Interviewer: The starting design is a 73-residue minibinder: MKKKLKLSKEEQEKLLKKYRKLLENLEEEPSEEEINRVGEFANYSYDFFQNGLISEEEYKEIRKRAINYITEN

Its target is endoribonuclease HigB1 from Alphaproteobacteria: MPWQVEILDETVLGELDAWPPKVRAALDKIIERIESLGLEALHPPFVKHLQGKLWEMRPGAAGNEGRALYVTVTGQRVVIVVAFMKKSQRTPKRWLDLALERAKGIA

The two are predicted to dock like this:
Amino acid sequence: MPWQVEILDETVLGELDAWPPKVRAALDKIIERIESLGLEALHPPFVKHLQGKLWEMRPGAAGNEGRALYVTVTGQRVVIVVAFMKKSQRTPKRWLDLALERAKGIA
Amino acid sequence: MKKKLKLSKEEQEKLLKKYRKLLENLEEEPSEEEINRVGEFANYSYDFFQNGLISEEEYKEIRKRAINYITEN
């Protein structure tokens, strides 16, 4: 069964809507690869494990990089829980904490 | 520009041996530290593959096992 990518809710959709269109397109390509080839087919640096169940997608275009934090869920589901534009080399702790908090509501 | 893993080949082989042993001895009730070490292996596995230390088949298996373990724990 192929993996399916979900966006948690309208709040996360709003975060993604703030991205430059080319960065959003880069994310869409990563999602297409996950859904067609499976999550295990993703190559670094496009994805990276962070901590616990939390991973990140790293879409980039034209010198801009986004970060889409996601969790993996039983049933081959990828759920994007936070999206932001990269401002520094390290993911700020606030984004990690927010992602983990939002992930608690996933069934 | 990002560079390949900066460790010597010998250091990479030692690190790979440590991670392979980790996957052979996965616990049923892992600590967060154990889960994060599996995630570290997943992150490094691409470098091991790119540097010729593991085959594409082993790389894909490592990714698959890491994802499943983290998902279930």

How does the binder sit?

Designer: Its third helix lies along target H43, P44, K48, H49, Q51 and G52. Its fourth covers a largely hydrophobic patch around target W3, L39, W55 and V73. Every structure and effect on binding here comes from computation, not experiment.

Interviewer: Binder I67 rests against target W3, L39, E40 and W55. Would I67M strengthen binding?

Designer: No, predicted binding weakens sharply. Methionine loses target W3 while keeping the others, suggesting that branched isoleucine fits this patch better than a flexible chain.

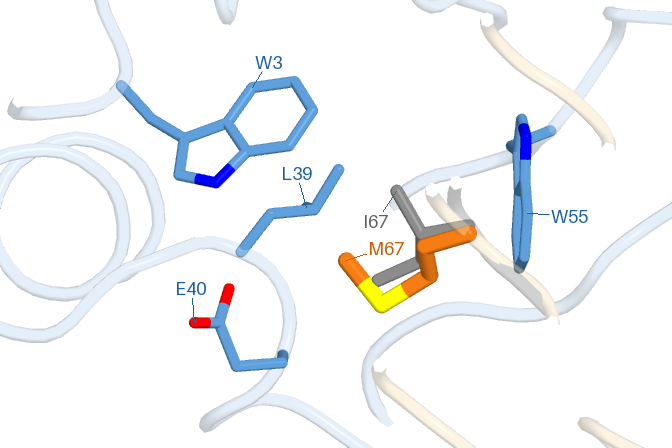
Binder I67M with target W3, L39, E40 and W55, showing the old side chain in gray, the new in orange and target residues in blue. Throughout, dashed lines are the polar contacts of just the one model drawn; the text counts only contacts that most of the models share.

Interviewer: Binder N43 contacts target K48 and H49, hydrogen bonding to the latter's backbone. Is N43T a downgrade?

Designer: Yes, a large predicted downgrade. Threonine only grazes the site, probably too short to make that bond. Binder E32 gains a hydrogen bond to target Q51, but binder I70 and T71 each lose an interaction.

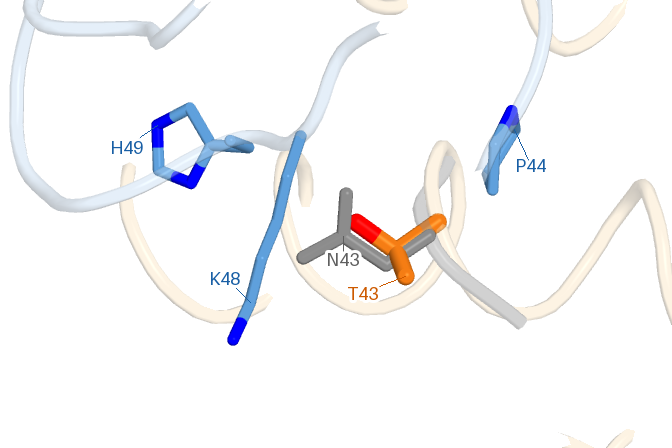
Binder N43T with target P44, K48 and H49.

Interviewer: Binder G39 brushes target H49, binder Y46 meets target H43 and P44, and binder I70 meets target H49, K53 and W55. Is combining G39T, Y46V and I70T likely to hurt?

Designer: Yes, it is predicted to hurt badly. Both threonines touch target W55, but valine misses P44, and packing against target Q51 and G52 disappears. The helices may shift, though no single substitution can be blamed.

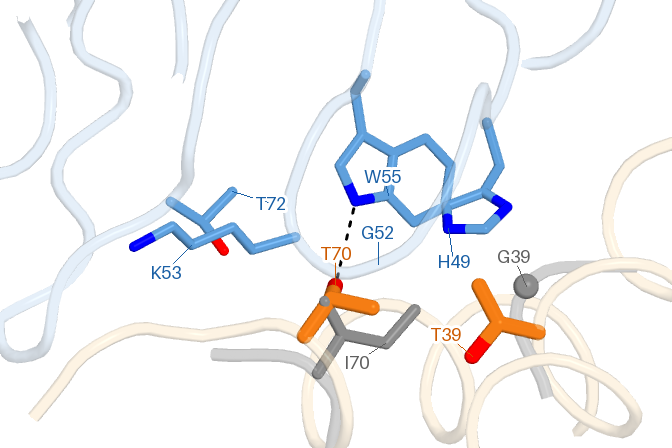
Binder I70T and G39T with target H49, K53 and W55.

Interviewer: Besides Y46 on target H43 and P44, the binder has R63 skimming the region around target L42, and T71 hydrogen bonding to target K53 and T72. Is Y46Q with R63K and T71W an upgrade?

Designer: No, a steep predicted downgrade. This candidate cannot be placed reliably on the target, so contacts offer no explanation.

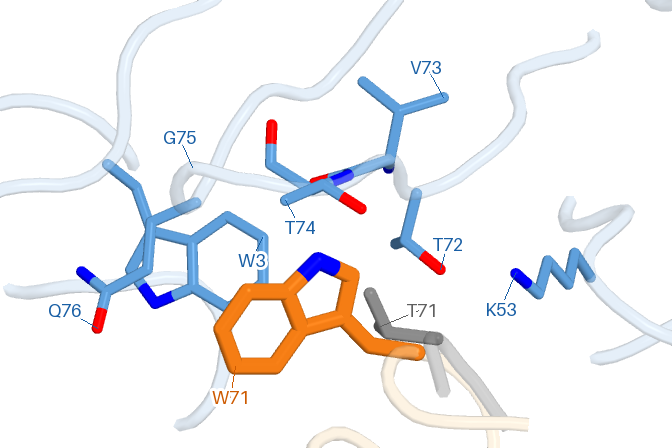
Binder T71W with target W3, K53, T72 and V73.

Interviewer: Binder N36 leans on target Q51 and hydrogen bonds to the backbone of target G52. Does binding rise after N36L?

Designer: No, computed binding stays flat. Leucine keeps the packing on target Q51, so the lost hydrogen bond seems dispensable. The starting design remains the current lead.

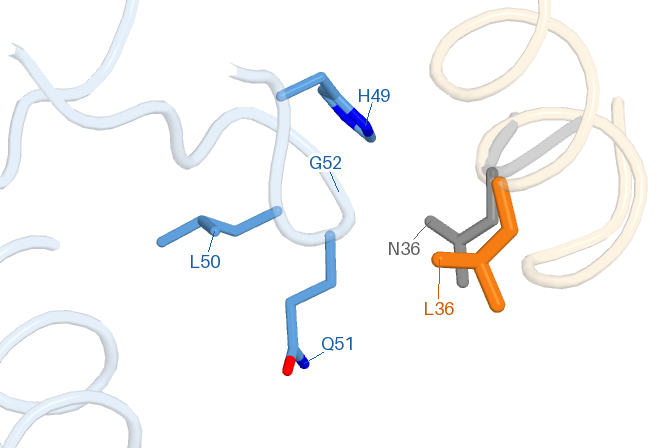
Binder N36L with target Q51 and G52.

Interviewer: Binder I35 touches target G52, while binder I67 and T71 cover the patch from target W3 to V73. What is the expected effect of I35V, I67V and T71W?

Designer: Binding is expected to diminish greatly. Both valines keep their partners, and tryptophan adds target W3, G75 and Q76 while trading a hydrogen bond with target T72 for one with V73. These contacts do not readily explain the drop.

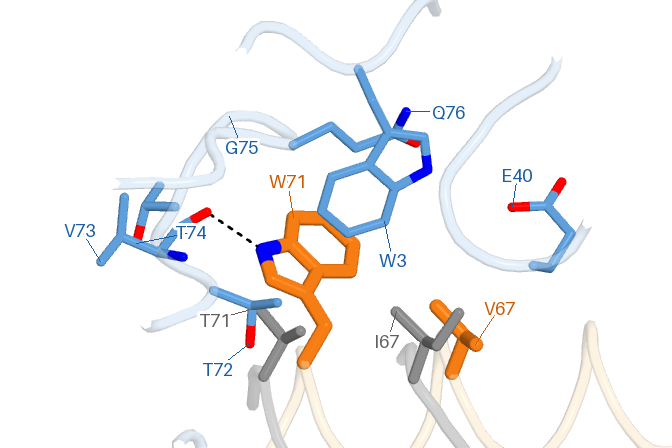
Binder T71W and I67V with target W3, E40, T72 and V73.

Interviewer: Binder E72 has no lasting target contact. Would E72N make binding stronger?

Designer: No, predicted binding stays about the same. Asparagine only brushes target T74, probably too lightly to matter.

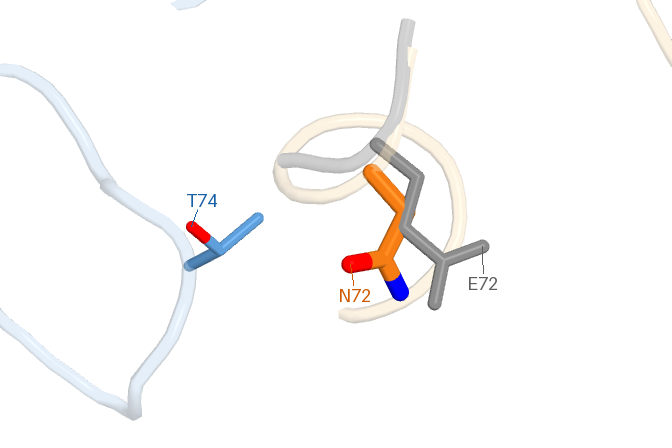
Binder E72N with target T74.

Interviewer: The binder's own E40 also lacks a steady partner. Is E40D a downgrade from the current lead?

Designer: No, a predicted upgrade, and this candidate becomes the current lead. Aspartate keeps the charge on a shorter side chain, but it has no steady partner either, so contacts leave the gain unexplained.

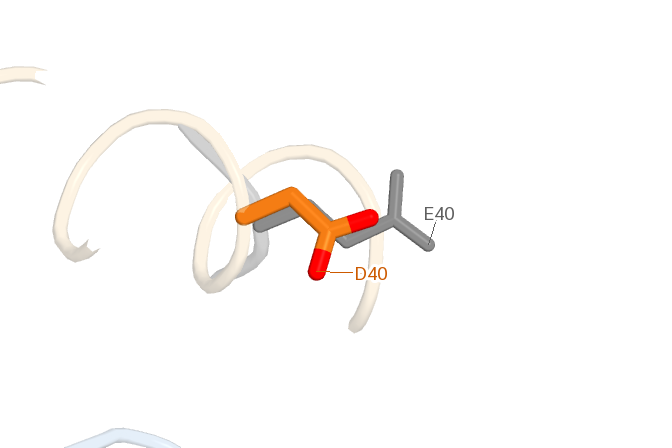
Binder E40D, with no target residue close enough to draw.

Interviewer: Binder G39, Y59 and E72 lightly touch the target, at H49, at L42 and H43, and at K53 and T74, respectively. Are G39Y, Y59W and E72Y together likely to hurt?

Designer: Yes, severely, according to the prediction, and no dependable binding arrangement emerges. A ring replacing glycine might crowd target H49, but that substitution is not isolated.

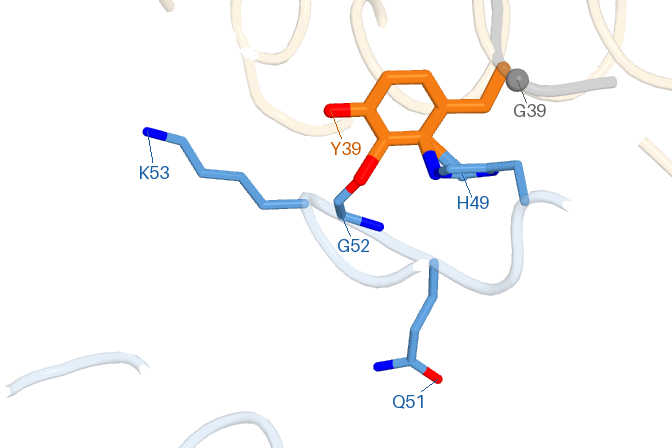
Binder G39Y with target H49, Q51, G52 and K53.

Interviewer: Back to binder N36, against target Q51 and G52. Is N36S an upgrade?

Designer: No, a predicted downgrade. Serine holds no stable contact. Since leucine is tolerated, reaching target Q51 probably matters more than being polar.

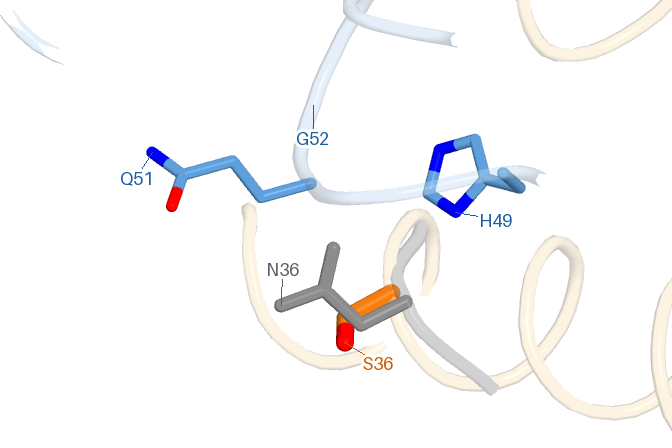
Binder N36S with target H49, Q51 and G52.

Interviewer: Binder I35 meets target G52, binder K60 has no regular partner, and binder E72 grazes target K53 and T74. Does binding rise with I35V, K60T and E72R?

Designer: No, it stays flat in the model. Valine still meets target G52, threonine brushes target E40, and arginine finds no partner. The one firm contact survives, which may be why little changes.

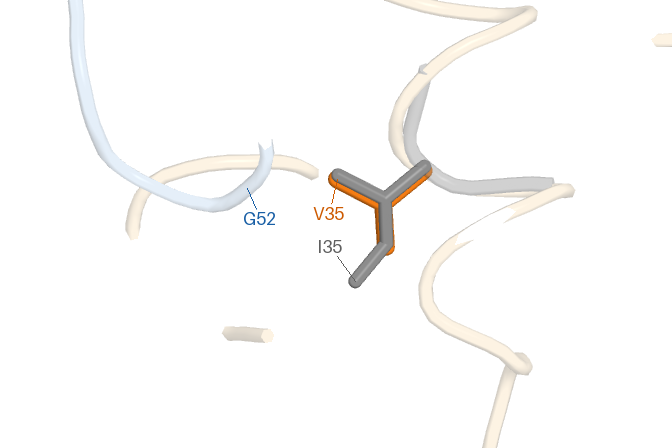
Binder I35V with target G52.

Interviewer: Binder N43 lies against target H49 and bonds to its backbone, while binder K4 and D47 make no sustained contact. What should we expect from K4F, N43D and D47Y?

Designer: They are expected to enhance binding, and all three join E40D in the current lead. Binder D43 keeps the backbone bond and also contacts target P44 and K48, whose positive charge may suit aspartate. Binder Y47 and Y46 both settle against target P44, and aromatic rings often pack well on proline. Binder F4 stays off the interface. The other two substitutions therefore look likelier contributors, but neither is isolated.

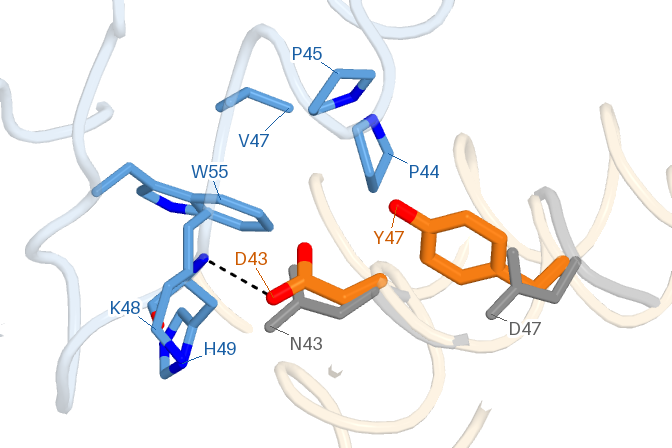
Binder N43D and D47Y with target P44, K48 and H49.

Interviewer: In this lead, binder E72 has no steady partner. Would E72N strengthen binding now?

Designer: No, modelled binding is about the same. Asparagine again skims target T74, suggesting a peripheral position.

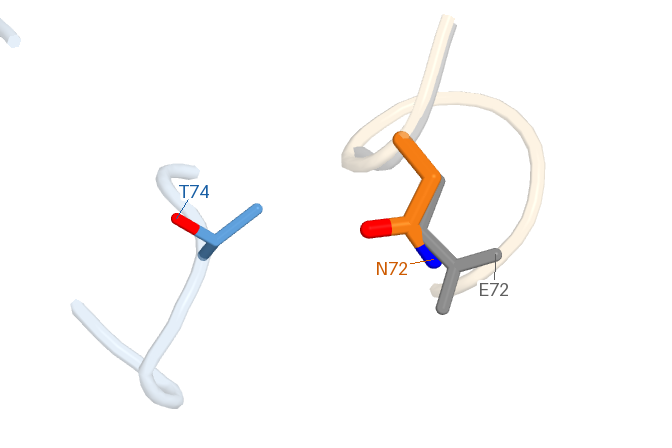
Binder E72N with target T74.

Interviewer: Binder I70 rests on target K53 and W55, while binder K2 and N25 lack stable contacts. Is K2I with N25T and I70V a downgrade?

Designer: No, it is predicted to be a lateral move. Valine keeps target K53 but loses W55. New contacts may compensate: binder A42 meets target W55, and binder D40 and E72 hydrogen bond to target H49 and T74, respectively.

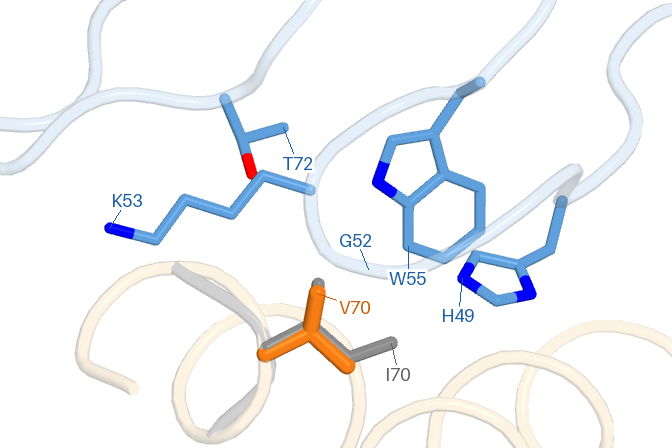
Binder I70V with target H49, K53 and W55.

Interviewer: Binder Y59 grazes target E40 and H43, and binder I67 and I70 flank target W55, with I67 also reaching target W3, L39 and E40. Are Y59L, I67Y and I70T likely to hurt?

Designer: Yes, the predicted loss is large. Leucine makes no lasting contact, tyrosine trades target W3 and E40 for T72, and threonine bonds to target W55 but leaves K53. Binder T71 also loses its backbone bond to target K53. Tyrosine may fit the patch poorly, though the effects cannot be separated.

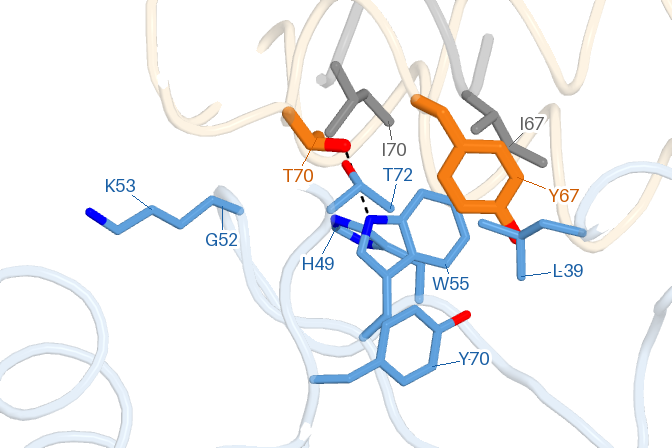
Binder I67Y and I70T with target L39, K53, W55 and T72.

Interviewer: Binder N25, in the second helix, has no consistent target contact. Is N25T alone an upgrade?

Designer: No, more of a predicted sidegrade. Threonine finds no partner either, probably because it lies outside the interface.

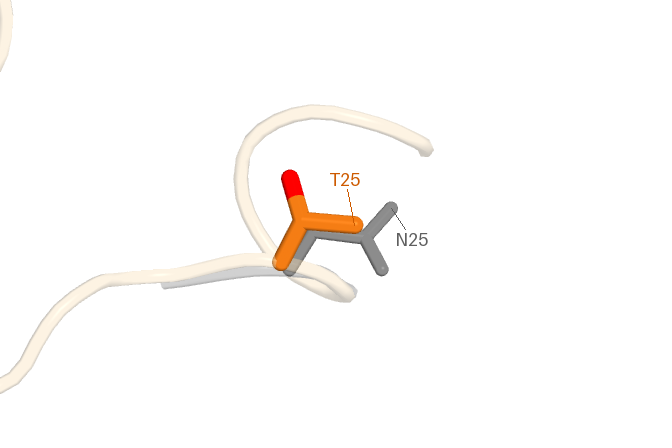
Binder N25T, with no target residue close enough to draw.

Interviewer: Binder E27, in a loop, likewise has no steady contact. Does binding rise after E27D?

Designer: No, computed binding stays level. Aspartate keeps the charge and remains unengaged, so the target presumably sees little difference.

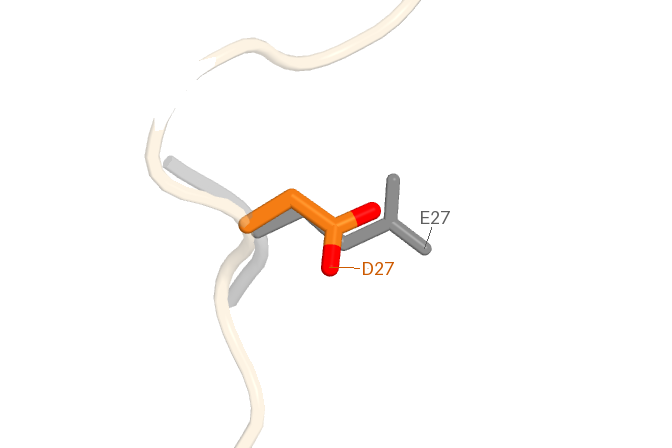
Binder E27D, with no target residue close enough to draw.

Interviewer: Which design is best overall?

Designer: The one carrying K4F, E40D, N43D and D47Y, predicted to bind better than the start, with a confidently modelled interface: MKKFLKLSKEEQEKLLKKYRKLLENLEEEPSEEEINRVGDFADYSYYFFQNGLISEEEYKEIRKRAINYITEN

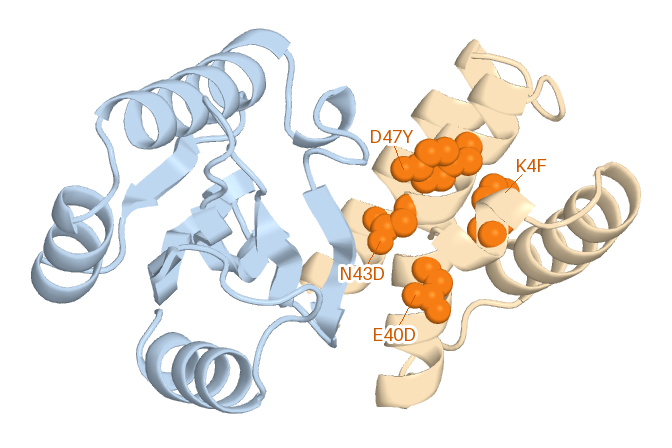
The final complex, with the target pale blue, the binder pale orange and side chains differing from the start as orange spheres.

Interviewer: What does this target want from a binder?

Designer: On the binder's third helix, the predictions favor aspartate or asparagine at 43, bonding to the backbone of target H49, and tyrosines at 46 and 47 around target P44. Position 36 needs enough length to reach target Q51, and 35 accepts isoleucine or valine. Aspartate is preferred to glutamate at 40, for unclear reasons.

On the fourth helix, they favor isoleucine at 67, spanning target W3, L39, E40 and W55, isoleucine or valine at 70, and threonine at 71, bonding to target K53 and T72. In the final model, binder R63 also bonds to the backbone of target L42.

They argue against methionine at binder position 67, threonine at 43 and serine at 36. Replacing binder G39 or Y46, or introducing I70T or T71W, also looks risky, though that evidence comes only from combined substitutions.